A surface that mixes charged and nonpolar side chains poses a chemical problem: a binder must cover the greasy parts without stripping water from charges it cannot pair. This was the situation on a largely helical tetratricopeptide repeat protein from Campylobacter, and the binder was a nanobody. All structures and effects described here came from computed models of the complex, not from measurement.

Target: MRKILAVSLLCAARAMFGASADEIYAAAQATKAKGDLAGALGGFEKACEASHADACRRAGLAYDYGMGATQDYAKAAKFYEKSCELSDANGCSNLADVYGAGRGVERSEQKSFELFNKSCEMGSSGGCYGLAGLYESGKGAEKSNEQAAKFYKKSCELGLDLGCEKAK

Starting nanobody: QVQLQESGGGLVQAGGSLRLSCAASGSIFFIYNMGWYRQAPGKQREFVAISIEDETFYAGSVKGRFTISRDNAKNTVYLQMNSLEPEDTAVYYCNVDRIGGQYWGQGTQVTVSA

A model of the two together, with the target as the first chain:
């Protein structure tokens, strides 16, 4: 009886206030797991509108790579920007990538560097990896093999195997 | 300059298998995301499979039949294609993403006869 009552109250609260951003995101992930990439994208977009930062990033990935939708670099960049604005470290790393390449935005090595640096400070292993690459190549910052090695090592410590290979 | 070389295409009968390879070469190249796309004559290029970090994605039409894998030490991505159907006939393109851009291979022809 207590378990049934608790479940009933949860269901009623959900019906009264609608699904949370996290619930919408989880449903989109389940749809993706079934192989319905177009349906998943619709769910990620809905969760992104509800300010779910990773949903914004995953919508960006879908448009960037044409997963469940026609490839659209401008839409991808817009979704990555929103993800980064919502403080998703990996969204900032994705946005840095598109600025470095000029994909859906005007190319800017300066913005790419700034976004990789922000992403790395926020704890993204991909952000640190990208920042290291810019130091190694001298793009957006003065070339520095010392700084590159530092940030490849940090990327490794944050769990990216590619960073570990570069730090050796 | 980064170059991508696809191989492993060819002619196969329906129900058969092929394994595609795409090796990246050139200056220092760090594969971040690697994928496969295909284009049949007169059609737009379509997504097939991609490896993004630790996660893989498949088009619904190939899920369960195709498997993407990668060997980071060799900068190589693979596509194992099983239970091939005539509808899988296309030029298959490797795509890799690195800092500052996406790169495309020249393509390898896969032809599946009935």
């Amino acid at each position: 009886m207590r378990k049934i009552l608790a479940v009933s109250l949860l269901c009623a609260a959900r019906a009264m206030f609608g699904a949370s951003a996290d619930e919408i995101y989880a449903a989109a992930q389940a749809t993706k797991a079934k192989g319905d990439l177009a349906g998943a994208l619709g769910g990620f977009e809905k969760a992104c509108e509800a300010s779910h930062a990773d949903a914004c990033r995953r919508a960006g990935l879908a448009y960037d790579y044409g997963m469940g939708a026609t490839q659209d670099y401008a839409k991808a960049a817009k979704f990555y920007e929103k993800s980064c604005e919502l403080s998703d470290a990996n969204g900032c790393s994705n946005l840095a990538d598109v600025y470095g390449a000029g994909r859906g935005v005007e190319r800017s090595e300066q913005k790419s560097f700034e976004l990789f640096n922000k992403s790395c400070e926020m704890g993204s292993s991909g952000g640190c990896y990208g920042l290291a690459g810019l130091y190694e190549s001298g793009k957006g910052a003065e070339k520095s093999n010392e700084q590159a090695a530092k940030f490849y090592k940090k990327s490794c410590e944050l769990g990216l195997d590619l960073g570990c290979e570069k730090a050796k | 300059q980064v170059q991508l070389q696809e191989s492993g295409g060819g002619l196969v009968q329906a129900g058969g298998s092929l394994r595609l390879s795409c090796a990246a070469s050139g200056s220092i190249f760090f594969i971040y995301n690697m994928g496969w796309y295909r284009q049949a004559p007169g059609k737009q290029r379509e997504f097939v499979a991609i490896s993004i970090e630790d996660e893989t994605f498949y088009a619904g039409s190939v899920k369960g039949r195709f498997t993407i894998s990668r060997d980071n030490a060799k900068n190589t991505v693979y596509l194992q294609m099983n239970s091939l159907e005539p509808e899988d006939t296309a030029v298959y393109y490797c795509n890799v993403d690195r800092i500052g851009g996406q790169y495309w291979g020249q393509g390898t022809q896969v032809t599946v006869s009935a």

Residues were numbered sequentially along each chain, not by an antibody scheme. Each mutant was made from, and compared with, the baseline, meaning the best design up to that point.

At the outset, the binder's Asn33, Tyr37, Ile50, Ile52 and Asp97 gathered around target Tyr65. Its Glu55 formed salt bridges with target Lys32 and Arg58, while its Ile99 lay against target Phe116, Tyr129 and Gly130.

Ile52Gly/Arg98Ala altered a CDR2 isoleucine resting on target Leu61, Tyr65 and Met67, and a CDR3 arginine grazing target Asp97. The pair was predicted to weaken binding. Neither new residue held a steady contact, and the binder shifted. Lost nonpolar cover at position 52 was a plausible cause, though the changes were not tested separately.

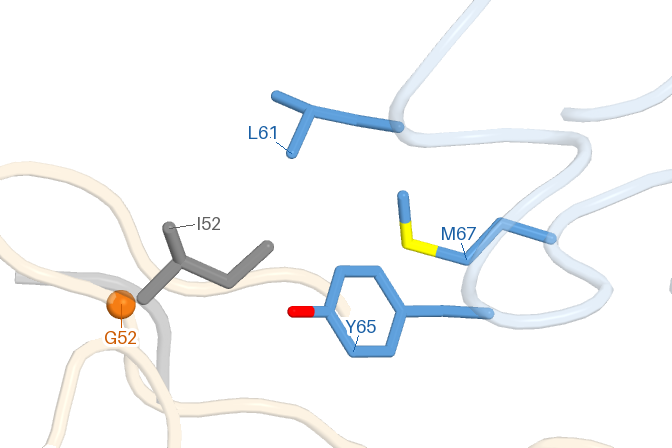
Ile52Gly beside target Leu61, Tyr65 and Met67, with the old side chain gray, the new one orange and target residues blue, as in all close-ups. Only one of the repeated predictions is pictured each time, with dashes for its possible hydrogen bonds; the text follows the consensus of the predictions, so the two can differ.

Gly100Ser added a side chain where CDR3 brushed the target's Asp97, Gly100 and Ala101. Against the baseline, the mutant roughly tied on predicted affinity. The serine found no stable partner, and a salt bridge from binder Asp97 to target Arg103 disappeared, suggesting that this bridge was dispensable.

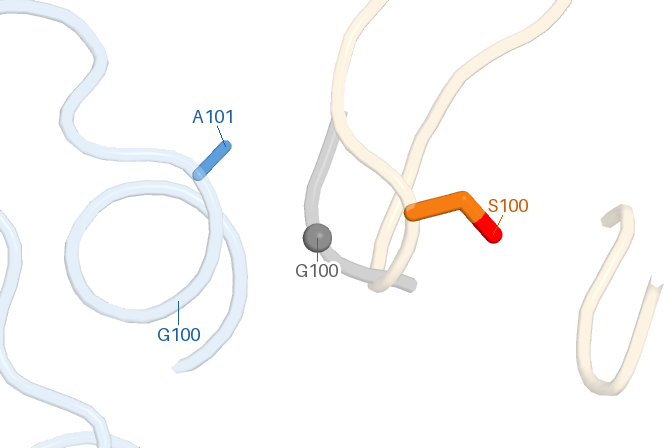
Gly100Ser near target Gly100 and Ala101.

Ile50Glu/Ile99Met replaced the isoleucine against target Tyr65 and the one against target Phe116, Tyr129 and Gly130. The computed advantage went to the baseline by a wide margin. The mutant could not be placed reliably, so its contacts were unknown. Burying a carboxylate against an aromatic ring would be costly, but the methionine may also have contributed.

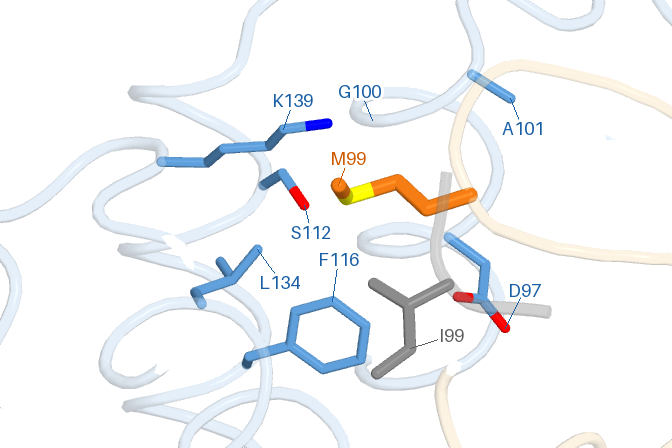
Ile99Met, laid onto the earlier design's pose, near target Phe116, Leu134 and Lys139.

Gln102Arg changed a CDR3 residue that hydrogen-bonded to target Tyr73 and leaned on target Arg103. It strengthened predicted binding and became the baseline. The arginine formed a salt bridge with target Asp64 and hydrogen bonds to that residue's backbone and to Tyr65. These apparently outweighed both the nearby positive charge of Arg103 and the loss of its bridge to binder Asp97.

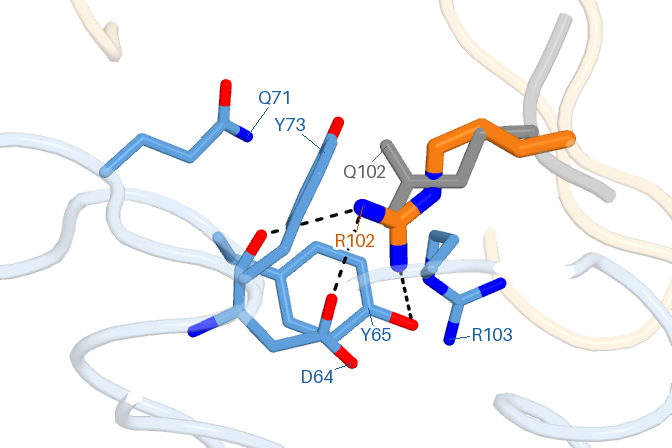
Gln102Arg among target Asp64, Tyr65, Tyr73 and Arg103.

Phe29Arg/Phe30Leu removed two CDR1 rings, the first touching target Glu136 and the second target Tyr129, Leu162 and Lys166. The mutant about matched the baseline in modelled affinity and was set aside. Leu30 touched target Gly133. Arg29 paired with Glu136 but also approached Lys166, so repulsion may have offset the attraction.

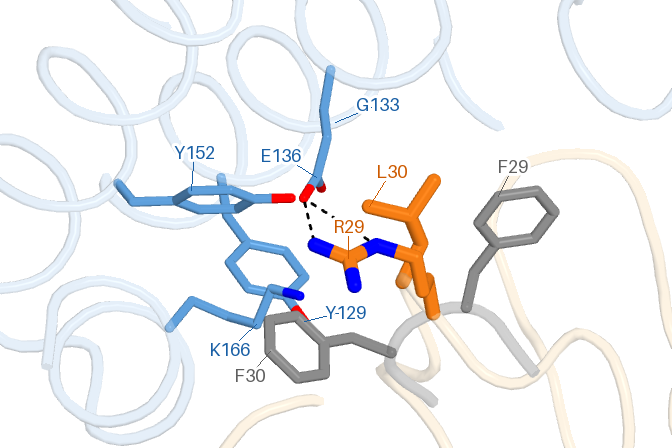
Phe29Arg/Phe30Leu, with the old binder laid onto the new pose, near target Tyr129, Gly133, Glu136 and Lys166.

Tyr58Trp/Asp97Ser altered a tyrosine at the fringe of target Leu37 and an aspartate hydrogen-bonded to target Tyr65. The predicted comparison was about even, and the baseline stayed. Trp58 remained peripheral, and Ser97 only skimmed Tyr65. Either the aspartate's hydrogen bond mattered little, or new CDR1 contacts with target Gly133 and Ser137 compensated.

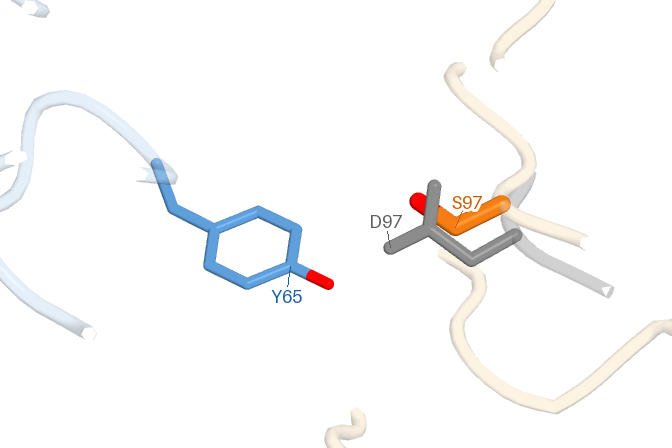
Asp97Ser beside target Tyr65.

Phe30Trp/Gly100Met enlarged the ring against target Tyr129, Leu162 and Lys166, and a glycine whose backbone now bonded to target Asp97. Computed binding was essentially unchanged, and neither change was kept. Trp30 retained only Tyr129, while Met100 reached the target's Gly100, Glu109, Leu134 and Lys139. The new contacts seemed merely to replace the old.

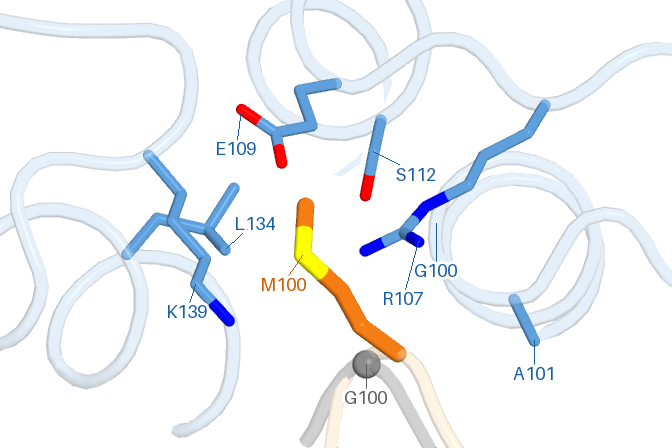
Gly100Met near target Gly100, Glu109, Leu134 and Lys139.

Phe30Ile/Ile99Leu changed the same phenylalanine along with the isoleucine, then touching target Tyr129, Gly130 and Gly133. Predicted affinity was level with the baseline, which stood. Ile30 met target Tyr129 and Lys166, and Leu99 met Phe116, Gly133 and Leu134. This patch appeared to accept more than one nonpolar shape.

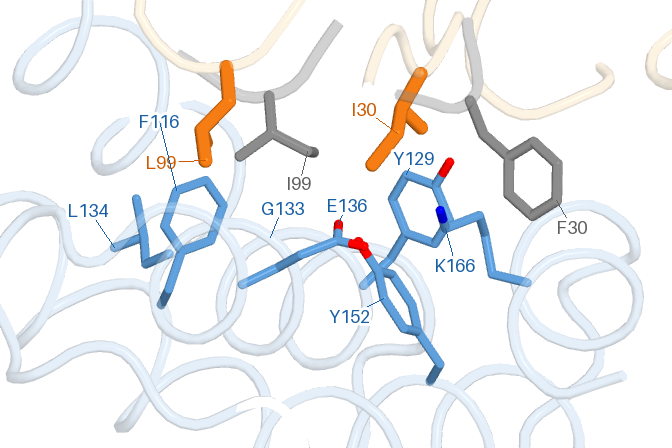
Phe30Ile/Ile99Leu near target Phe116, Tyr129, Gly133, Leu134 and Lys166.

Tyr58Phe removed the hydroxyl from the residue grazing target Leu37. The models gave neither design a clear advantage, so tyrosine stayed. The phenylalanine was just as marginal, consistent with a position contributing little to the interface.

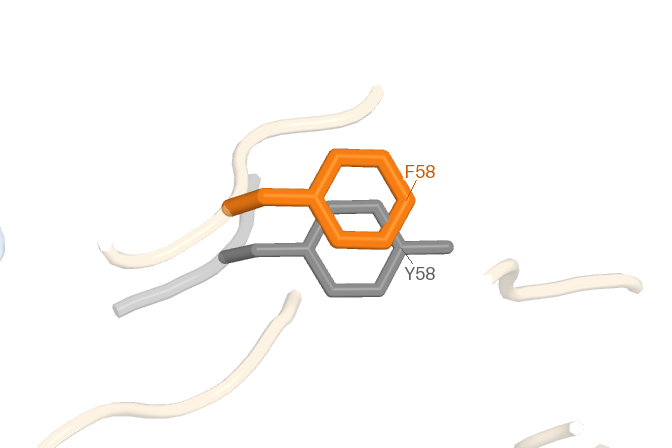
Tyr58Phe, with no target residue close enough to be drawn.

Arg102Leu put a hydrocarbon in place of the arginine bonded to target Asp64 and Tyr65. It was predicted to weaken binding and was dropped. Leucine rested against target Tyr73 and Arg103 but could make none of the arginine's polar bonds. Binder Asp97 regained its bridge to Arg103, apparently without making up the difference.

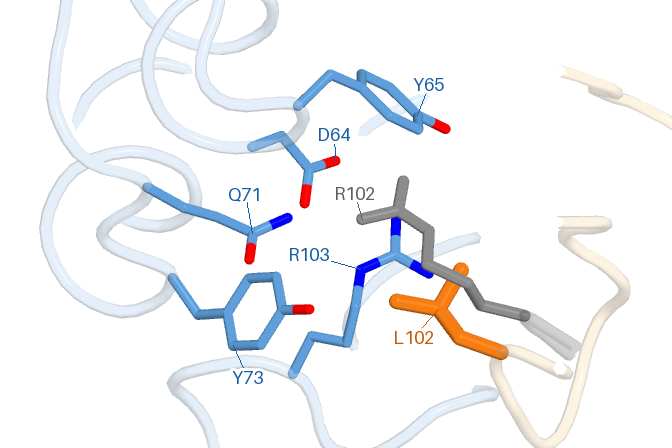
Arg102Leu among target Asp64, Tyr65, Tyr73 and Arg103.

Asn33Phe/Arg102Asp replaced an asparagine hydrogen-bonded to target Tyr65 and reversed the charge facing target Asp64. The mutant lost heavily to the baseline on predicted affinity. No trustworthy arrangement of the complex emerged. Repulsion from Asp64 and crowding at Tyr65 were both reasonable explanations, and could not be separated.

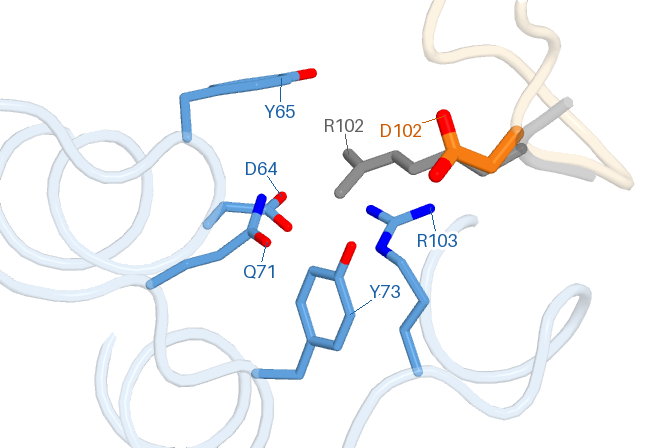
Arg102Asp near target Asp64, Tyr65 and Arg103.

Phe29Ser/Phe57Asp exchanged rings for small polar groups, one beside target Glu136 and the other against target Lys32 and Met67. The computed advantage lay with the mutant, which became the baseline. Ser29 made a backbone hydrogen bond to target Tyr129, as binder Phe30 lost its own. Asp57 kept both neighbors and added a salt bridge to Lys32. Charge pairing was a likely benefit, although neither change was tested alone.

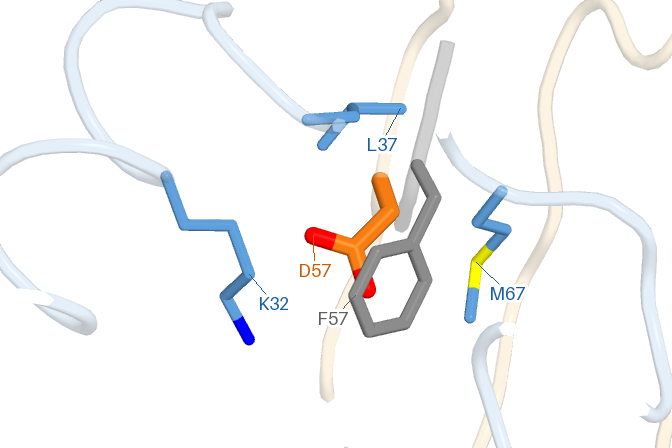
Phe57Asp beside target Lys32, Leu37 and Met67.

Phe30Gly removed a side chain that now lay against target Gly133. Predicted binding was about the same, and phenylalanine was retained. Glycine made only glancing contact with target Tyr129 and Tyr152, while binder Ser29 gained a hydrogen bond to target Glu136. As the earlier changes here had suggested, the ring seemed replaceable.

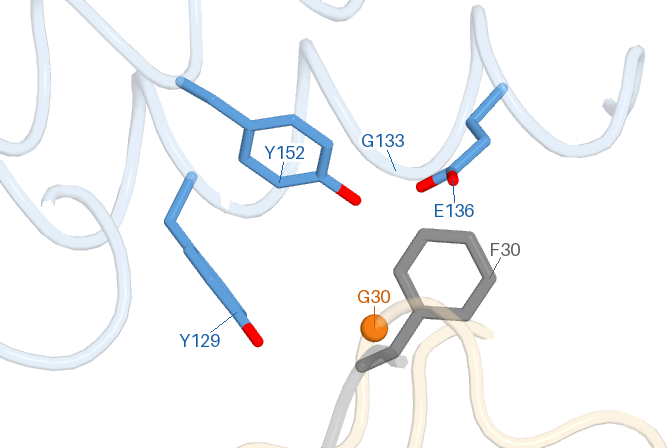
Phe30Gly near target Tyr129, Gly133, Glu136 and Tyr152.

Ile99Arg/Arg102Gln introduced a charge where isoleucine touched target Gly130 and Leu134, and removed the one paired with target Asp64. The mutant lost to the baseline on modelled affinity. Arg99 bridged to target Asp97 and hydrogen-bonded to Ser112. Gln102 bonded to target Gln71, Tyr73 and the Asp64 backbone, but lacked the salt bridge. That loss fitted the earlier results at 102, though a charge beside target Phe116 and Leu134 may also have hurt.

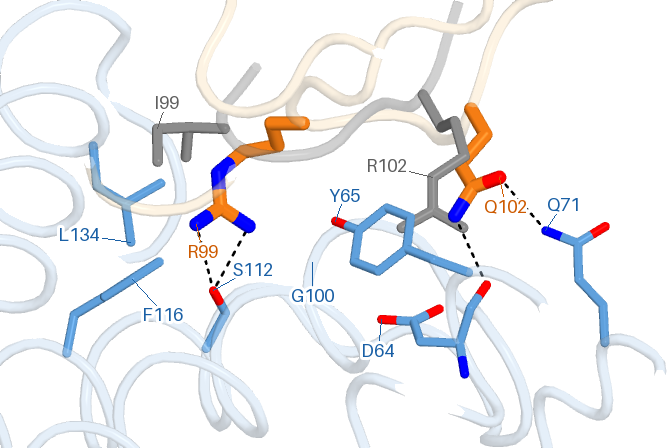
Ile99Arg/Arg102Gln near target Asp64, Tyr65, Gln71, Ser112, Phe116 and Leu134.

Tyr32Leu/Ile52Leu changed a CDR1 tyrosine lightly touching target Asp97 and Leu162, and the isoleucine against target Tyr65. The mutant came out ahead in predicted binding and became the baseline. Leu32 settled against target Tyr129 and binder Phe30 reached Tyr152, whereas Leu52 only brushed target Leu61 and Tyr65. Better CDR1 packing may have been responsible, but neither leucine was tested alone.

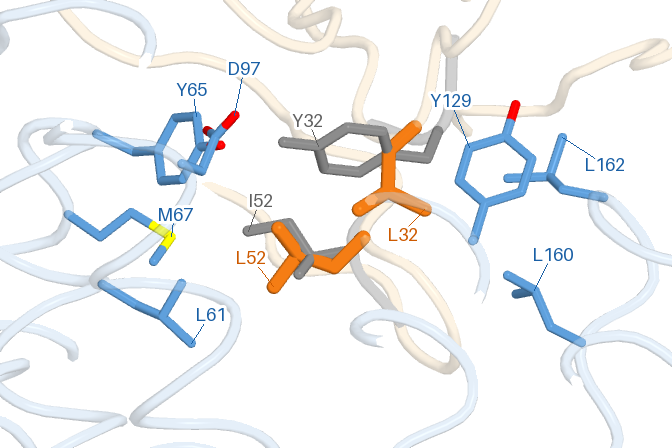
Tyr32Leu/Ile52Leu near target Leu61, Tyr65, Asp97, Tyr129 and Leu162.

The best design overall thus carried Phe29Ser/Tyr32Leu/Ile52Leu/Phe57Asp/Gln102Arg. Its interface was modelled with confidence, and its predicted binding was far better than that of the start.

Final nanobody: QVQLQESGGGLVQAGGSLRLSCAASGSISFILNMGWYRQAPGKQREFVAISLEDETDYAGSVKGRFTISRDNAKNTVYLQMNSLEPEDTAVYYCNVDRIGGRYWGQGTQVTVSA

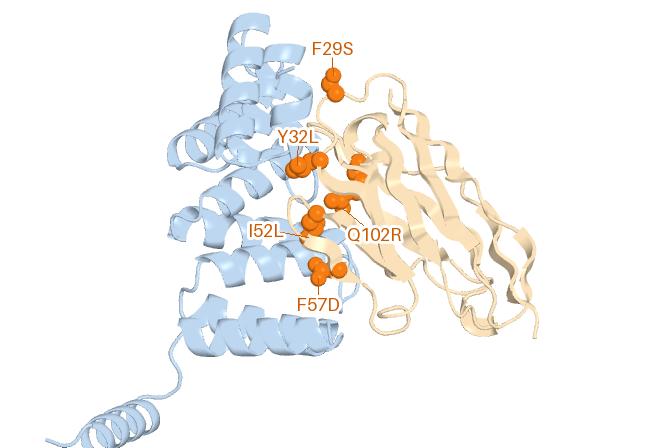
The whole final complex, with the target pale blue, the binder pale orange and side chains differing from the start as orange spheres.

The predictions favored a binder that surrounded target Tyr65, with hydrogen bonds from Asn33 and Tyr37 and nonpolar cover from Ile50, while its Phe47 covered target Leu37 and Met67. The clearest preference was for arginine at binder position 102, facing target Asp64. Acidic residues at binder positions 55 and 57 suited the target's Lys32 and Arg58 patch. Aliphatic side chains at 32 and 99 suited the surface around target Tyr129 and Phe116, and leucine or isoleucine served at 52. Binder positions 30, 58 and 100 tolerated the substitutions tried, without gain.

The predictions argued against giving up Arg102. Less certainly, because these changes came in pairs, they disfavored charge at 50 or 99, a bulky ring at 33, and cutting back 52 and 98 together. A new salt bridge alone did not guarantee better predicted binding, so each had to be weighed against its neighbors and the contacts given up for it.